# A nanobody against ribosome hibernation promoting factor

The nanobody covered a patch of the bacterial ribosome hibernation promoting factor formed by two helices and the loops leading into them. This surface mixed exposed tyrosines and small alanines with polar and charged side chains.

Target: MVQSRVVNLNITFRNTESTEAIKTYAQEKISNCLKKYIHHDVEVYLVLLIEKNRHIADISFHVDGADFTCKEESENLYASIDKLVSALGNQMRKHKEKLTSHHAQR

Starting nanobody: QVQLQESGGGLVQAGGSLRLSCTVSGRIGDYDAMGWFRQAAGKGREFVAAMLWKEGFTYHTDSVKGRFTISKDSAKNTMYLQMNSLKPEDTAVYYCAHENDSNGNFKPEDYGNWGQGTQVTVSS

The predicted pose of the binder on its target:
């Protein structure tokens, strides 16, 4: 049985203390999202920032010739990560559809 | 506002098991945490386990990992703590607690609602 690592998630906390709970949540949610579309190791950069009631999650990475960035905010870091993963999943799906369409037309 | 009621405490011999229940009246938000804390005689309340309510992510303090399991029944609005391989040092009053919009730390001062507590006594 072989387990492969799809995502190497690099988390930076700004204006807030890191917690293992938030790290684990982010790692699980982002990895589960990206493994549907990426089948090799990728370096992913996440910034988690709190400014007053704004809890911001900002992700960026480069894979398969494309740059992906997404930024979401809410009143809670867990909620912001959830919104980020939803938006990121939409971006990844659209990219996959474009790649498949270009392949079929060649 | 939530209200919490623990049950399931009691006296058990070392190596035994107990299951604690915490029934919640009121709404638990998606990013709220439900937690179990314990207080031994003469000590402060210490973290045992917690769960992020909607997703069911769980966290356990190191001294109980592999022995205690937090879980829930969403339909009954009830949280559980299954306590196996109990040791005399697990003797304490166990409290369930609720935190709005968890910040991911496990400090008692971050929990705004508490149950009355249930005594767990483990004899050797």

All structures were predicted, and every effect on binding was a computational judgement of the modelled interface, not a measurement. Each candidate was built on and compared with the working design, the best one up to that point. Numbering is sequential along each chain, not an antibody scheme. Residues belong to the nanobody unless marked as the target's.

## 1. D101→S

D101→S, in CDR3, was expected to enhance affinity, and this candidate became the working design. The aspartate had made a backbone hydrogen bond to target N76, and serine also hydrogen-bonded to that residue. A small, neutral side chain may have suited a spot beside the acidic target E75.

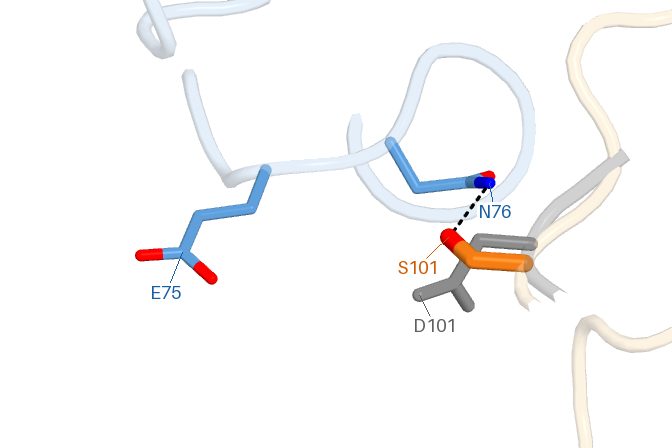
D101→S near target E75 and N76, with the old side chain gray, the new one orange and target residues blue. Each close-up shows one of several predicted models, with close polar atoms joined by dashes; the description keeps to bonds found in a majority of the models.

## 2. I28→T, S102→A and N105→Y

Combining I28→T in CDR1 with S102→A and N105→Y in CDR3 made the modelled interaction much weaker. I28 had no lasting target contact, S102 had made a backbone hydrogen bond to target N76 and rested against target Y78, and N105 had grazed target T19. The candidate could not be placed reliably, leaving each mutation's role unclear.

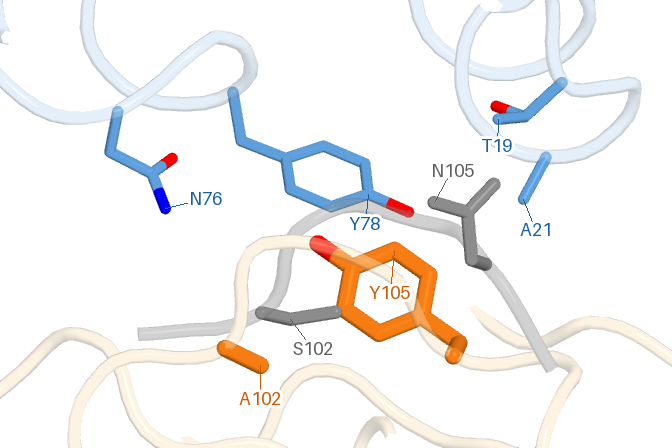
S102→A and N105→Y laid onto the earlier pose, with target T19, A21, N76 and Y78.

## 3. N105→Y

Alone, N105→Y was expected to reduce affinity sharply. The asparagine's light touch on target T19 gave way to an uncertain binding position. An aromatic ring may have been too bulky here, and this mutation could by itself have explained the previous result.

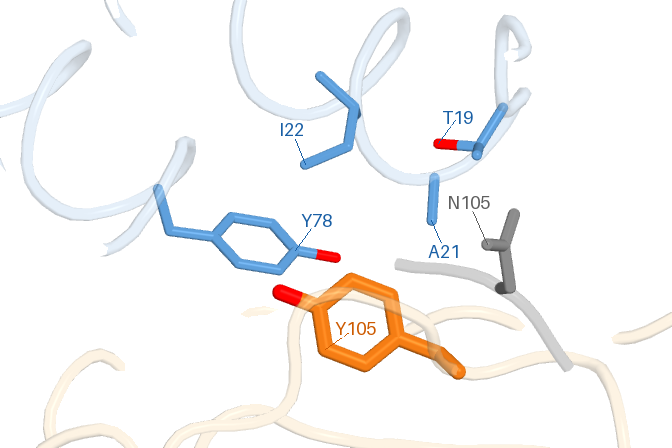
N105→Y overlaid on the earlier pose, near target T19, A21, I22 and Y78.

## 4. Y111→F

With Y111→F, which removed a hydroxyl from CDR3, the modelled interaction got weaker. Neither ring made steady contact with the target, although N105 now packed against target T19. The contacts did not explain the loss.

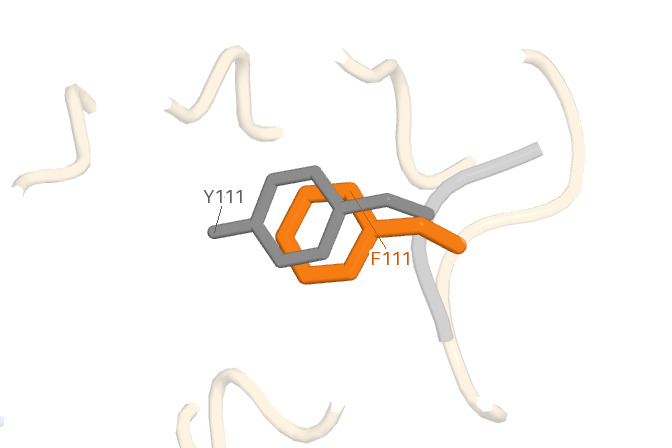
Y111→F, with no target residue close enough to draw.

## 5. Y31→G

The CDR1 mutation Y31→G was expected to reduce affinity greatly. The tyrosine had lain against target N76, Y78, A79 and D82 and hydrogen-bonded to the last of these. Glycine offered neither ring nor hydroxyl, and no dependable complex emerged, suggesting that Y31 was an anchor.

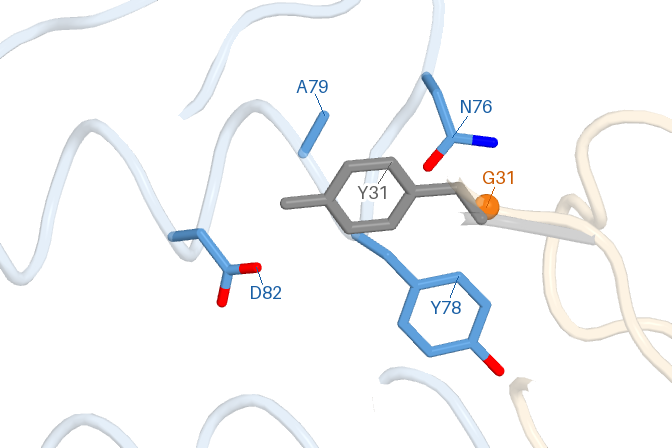
Y31→G laid onto the earlier pose, facing target N76, Y78, A79 and D82.

## 6. E55→R, Y59→N and F106→L

E55→R and Y59→N in CDR2, with F106→L in CDR3, strengthened the modelled interaction and were all carried forward. E55 had packed against target Y25 and formed a salt bridge with target K29, but in the starting model it also sat near the like-charged target D82. Arginine formed a salt bridge with that aspartate instead.

Y59 had leaned on target E20 and A21, and F106 on target A21; their smaller replacements only brushed that alanine. K107 lost its salt bridge to target E17. The charge reversal was a plausible source of the gain, but was not tested alone.

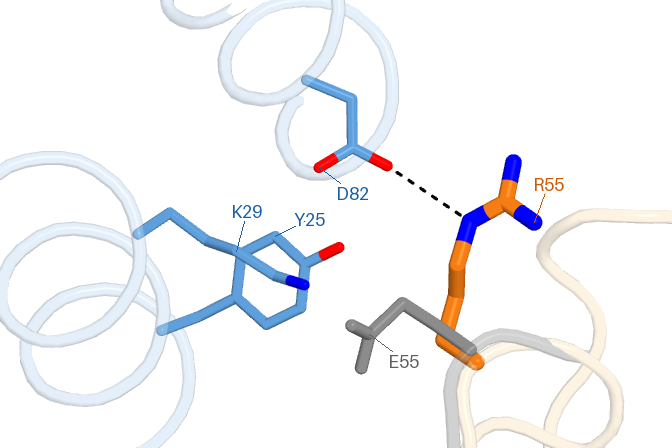
E55→R among target Y25, K29 and D82.

## 7. N59→Y and N105→Y

Pairing N59→Y with N105→Y was expected to reduce affinity substantially. The asparagines had lightly touched target A21 and T19, respectively, and the candidate had no trustworthy placement. Y59 had been accommodated in earlier designs, so Y105 was the likelier cause.

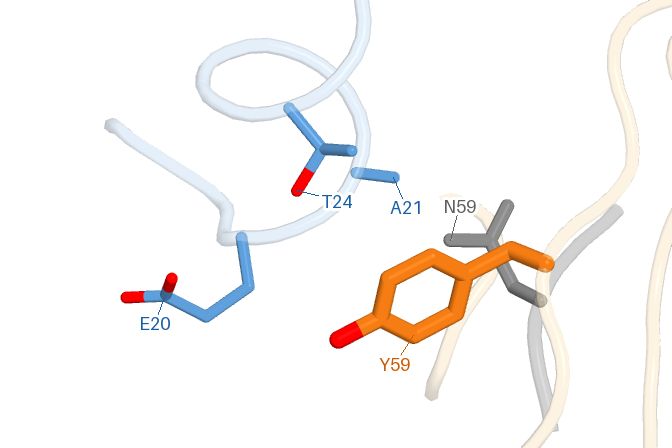
N59→Y near target E20, A21 and T24.

## 8. N59→Y, S102→A and N105→Y

The modelled interaction got far weaker with N59→Y, S102→A and N105→Y together. S102 had supplied a backbone hydrogen bond to target N76, alongside the asparagines' marginal contacts. As with every candidate carrying Y105, the binding position was unresolved.

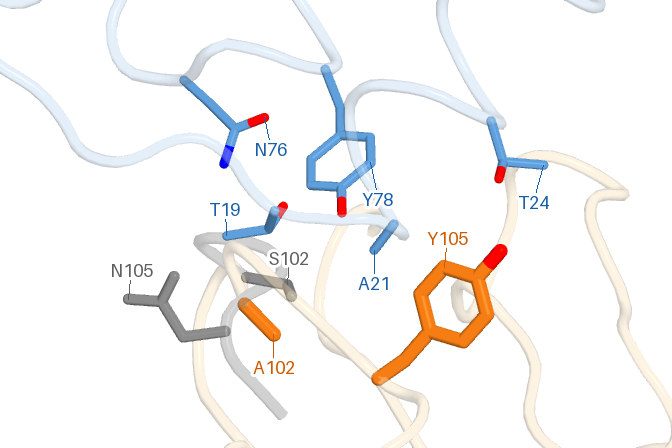
S102→A and N105→Y with target T19, A21, T24, N76 and Y78.

## 9. R55→N, N105→K and L106→W

A large drop in predicted affinity followed R55→N, N105→K and L106→W. N55 hydrogen-bonded to target Y25, replacing the salt bridge to target D82. K105 reached a salt bridge with target E17, and W106 packed against target A21, which leucine had only skimmed. These new contacts may not have repaid the lost charge pair, though added bulk in CDR3 could also have hurt.

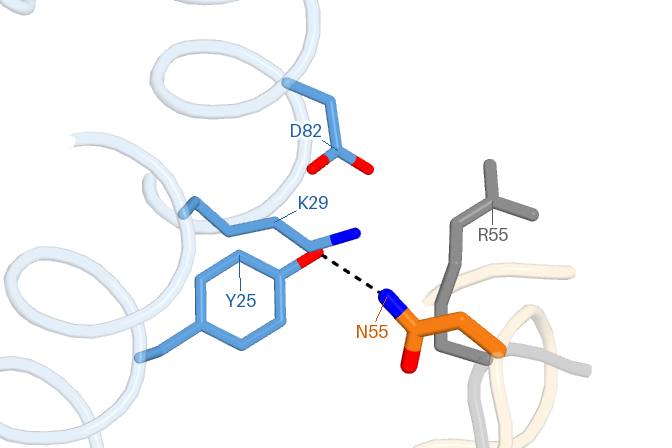
R55→N beside target Y25, K29 and D82.

## 10. E109→S and Y111→F

Together, the CDR3 mutations E109→S and Y111→F were expected to enhance affinity, and both entered the working design. Neither position held a steady target contact before or after, but N59 now packed against target A21. Since Y111→F alone had been unfavorable in an earlier design, E109→S or the changed background may have mattered, perhaps through loop shape or overall charge.

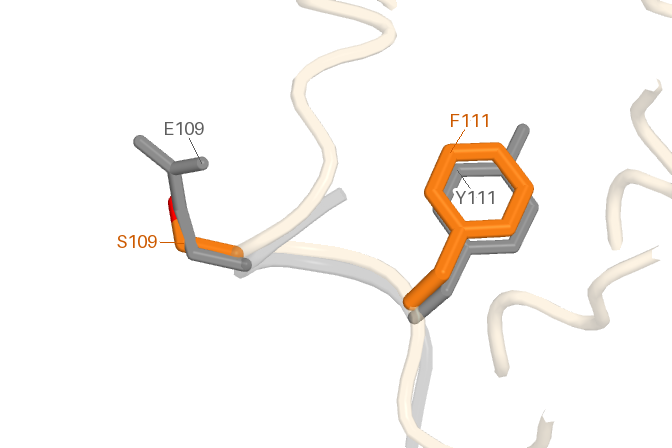
E109→S and Y111→F, with no target residue near enough to show.

## 11. L52→I, S101→L and S102→H

L52→I in CDR2, with S101→L and S102→H, weakened the modelled interaction severely. L52 had sat against target Y25 and Y78, while both serines had hydrogen-bonded to target N76, S102 by a backbone bond. No reliable complex was found. Larger side chains may have crowded that target loop, but isoleucine's different branching could not be excluded.

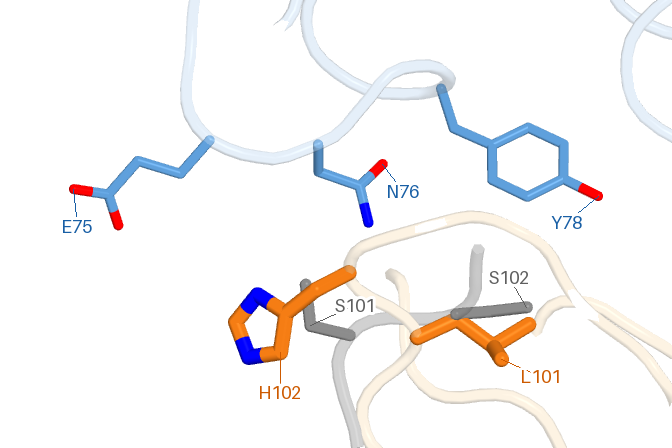
S101→L and S102→H overlaid on the earlier pose, with target E75, N76 and Y78.

## 12. L52→M and F57→I

The CDR2 pair L52→M and F57→I was expected to reduce affinity by a wide margin. Methionine kept contact with target Y78 but lost target Y25. F57 had spanned target A21, T24, Y25 and Y78, whereas isoleucine met target Y25 and E28. R55 also settled against target Y25. Hydrophobic character alone seemed insufficient, with shape mattering too.

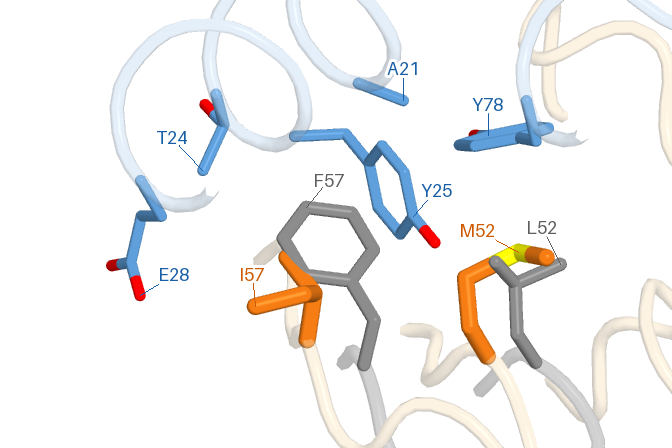
L52→M and F57→I against target A21, T24, Y25, E28 and Y78.

## 13. N59→Y and S102→A

With N59→Y and S102→A, the modelled interaction became much weaker. Y59 added target E20 to the existing contact with target A21. A102 kept the backbone hydrogen bond to target N76 and packed against target Y78. Elsewhere, G104 gained a backbone hydrogen bond to target T19, while Y31 lost its packing on target N76. That disturbance may have contributed, but the contacts gave no clear explanation.

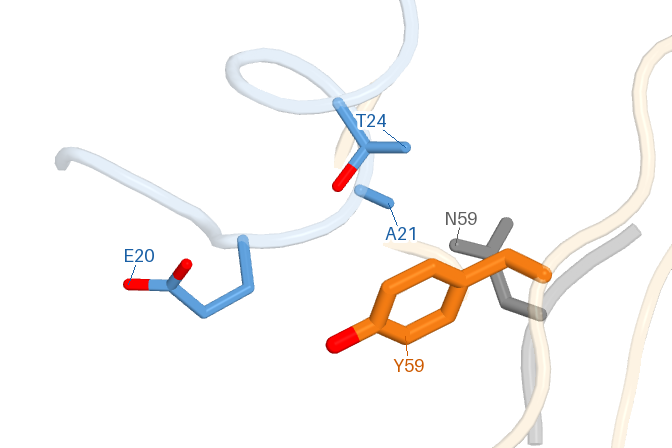
N59→Y alongside target E20, A21 and T24.

## 14. S101→W

S101→W was expected to reduce affinity steeply. Tryptophan packed against target N76 in place of serine's hydrogen bond, and F57 lost contact with target Y78. The large ring probably shifted the nanobody, suggesting that this position needed a small polar residue.

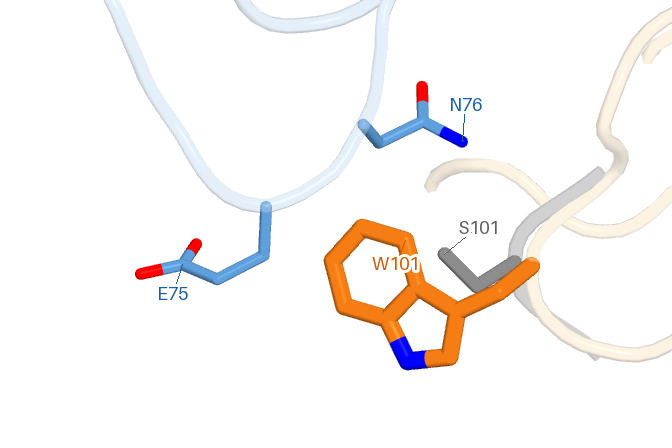
S101→W next to target E75 and N76.

## 15. F57→Y and G104→H

Introducing F57→Y and the CDR3 mutation G104→H left the modelled interaction far weaker. F57 had covered target A21, T24, Y25 and Y78, and G104 had just skirted target T19, A21, I22 and Y78. The candidate's placement was uncertain. Either a buried hydroxyl or a ring in glycine's place might have been responsible.

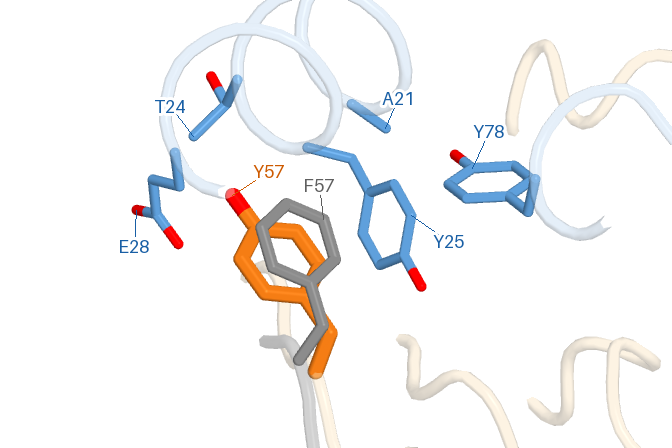
F57→Y laid out with target A21, T24, Y25, E28 and Y78.

## 16. G104→R

On its own, G104→R was expected to reduce affinity drastically, and it yielded no credible binding position. Glycine's faint contacts with target T19, A21, I22 and Y78 may have marked a space too tight for a side chain. The loop might also have needed glycine's backbone flexibility.

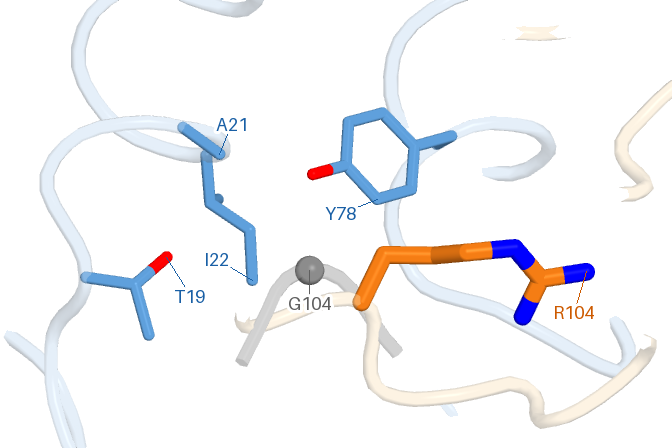
G104→R near target T19, A21, I22 and Y78.

## 17. D30→S, R55→D and S102→G

The modelled interaction weakened greatly with D30→S in CDR1, R55→D and S102→G. D30 had no regular target contact, R55 had paired with target D82, and S102 had made its backbone hydrogen bond to target N76. No dependable complex remained. Repulsion between D55 and target D82 was one possible cause, and a looser CDR3 another.

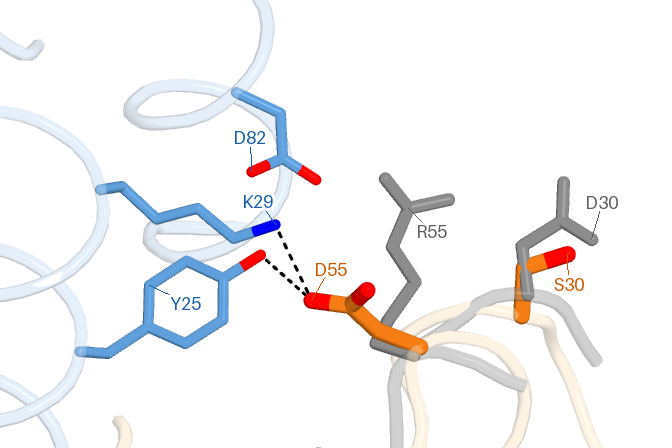
D30→S and R55→D, with target Y25, K29 and D82.

## 18. N59→I and G104→V

N59→I with G104→V was expected to reduce affinity considerably. I59 packed against target E20 as well as target A21, but of glycine's neighbors V104 touched only target Y78, and faintly. S102 gained packing on target N76 and H55, plus a hydrogen bond to that histidine. Meanwhile, F57 left target Y78 and S101 lost its bond to target N76. Valine may have displaced CDR3, consistent with the other replacements of G104.

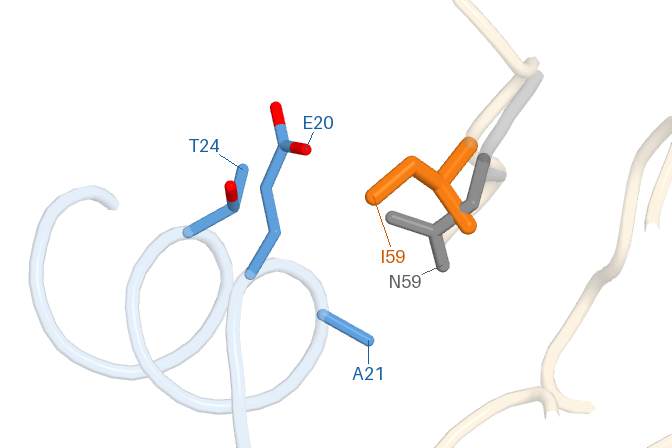
N59→I close to target E20, A21 and T24.

## The final design

Candidate 10 was the best overall, carrying E55→R, Y59→N, D101→S, F106→L, E109→S and Y111→F. Its interface was confidently modelled and included the K107 salt bridge to target E17. Its predicted affinity was far higher than the starting nanobody's.

Final nanobody: QVQLQESGGGLVQAGGSLRLSCTVSGRIGDYDAMGWFRQAAGKGREFVAAMLWKRGFTNHTDSVKGRFTISKDSAKNTMYLQMNSLKPEDTAVYYCAHENSSNGNLKPSDFGNWGQGTQVTVSS

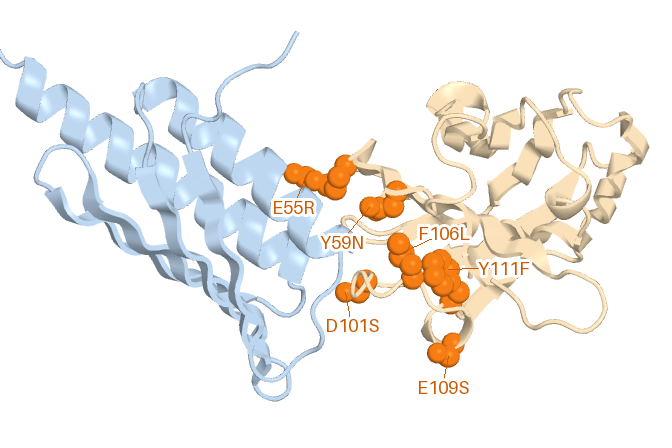
The final complex, with the target pale blue, the nanobody pale orange and side chains that differ from the start as orange spheres.

## What this target wants

The predictions favored a tyrosine at 31, packed around target Y78 and A79 and hydrogen-bonded to target D82, with leucine at 52 and phenylalanine at 57 covering target Y25 and Y78. They favored a small polar serine at 101 for target N76, and glycine at 104. Arginine at 55 opposite target D82, asparagine at 59 against target A21 and serine at 102 were also preferred, although these positions were only changed in combinations.

The models argued against removing the ring at 31, adding bulk at 101 or 104, and placing tyrosine at 105. Less certainly, they disfavored an acid at 55 and reshaping the hydrophobic pair at 52 and 57. New contacts at the edge of the patch brought no predicted benefit when the central ones were disturbed.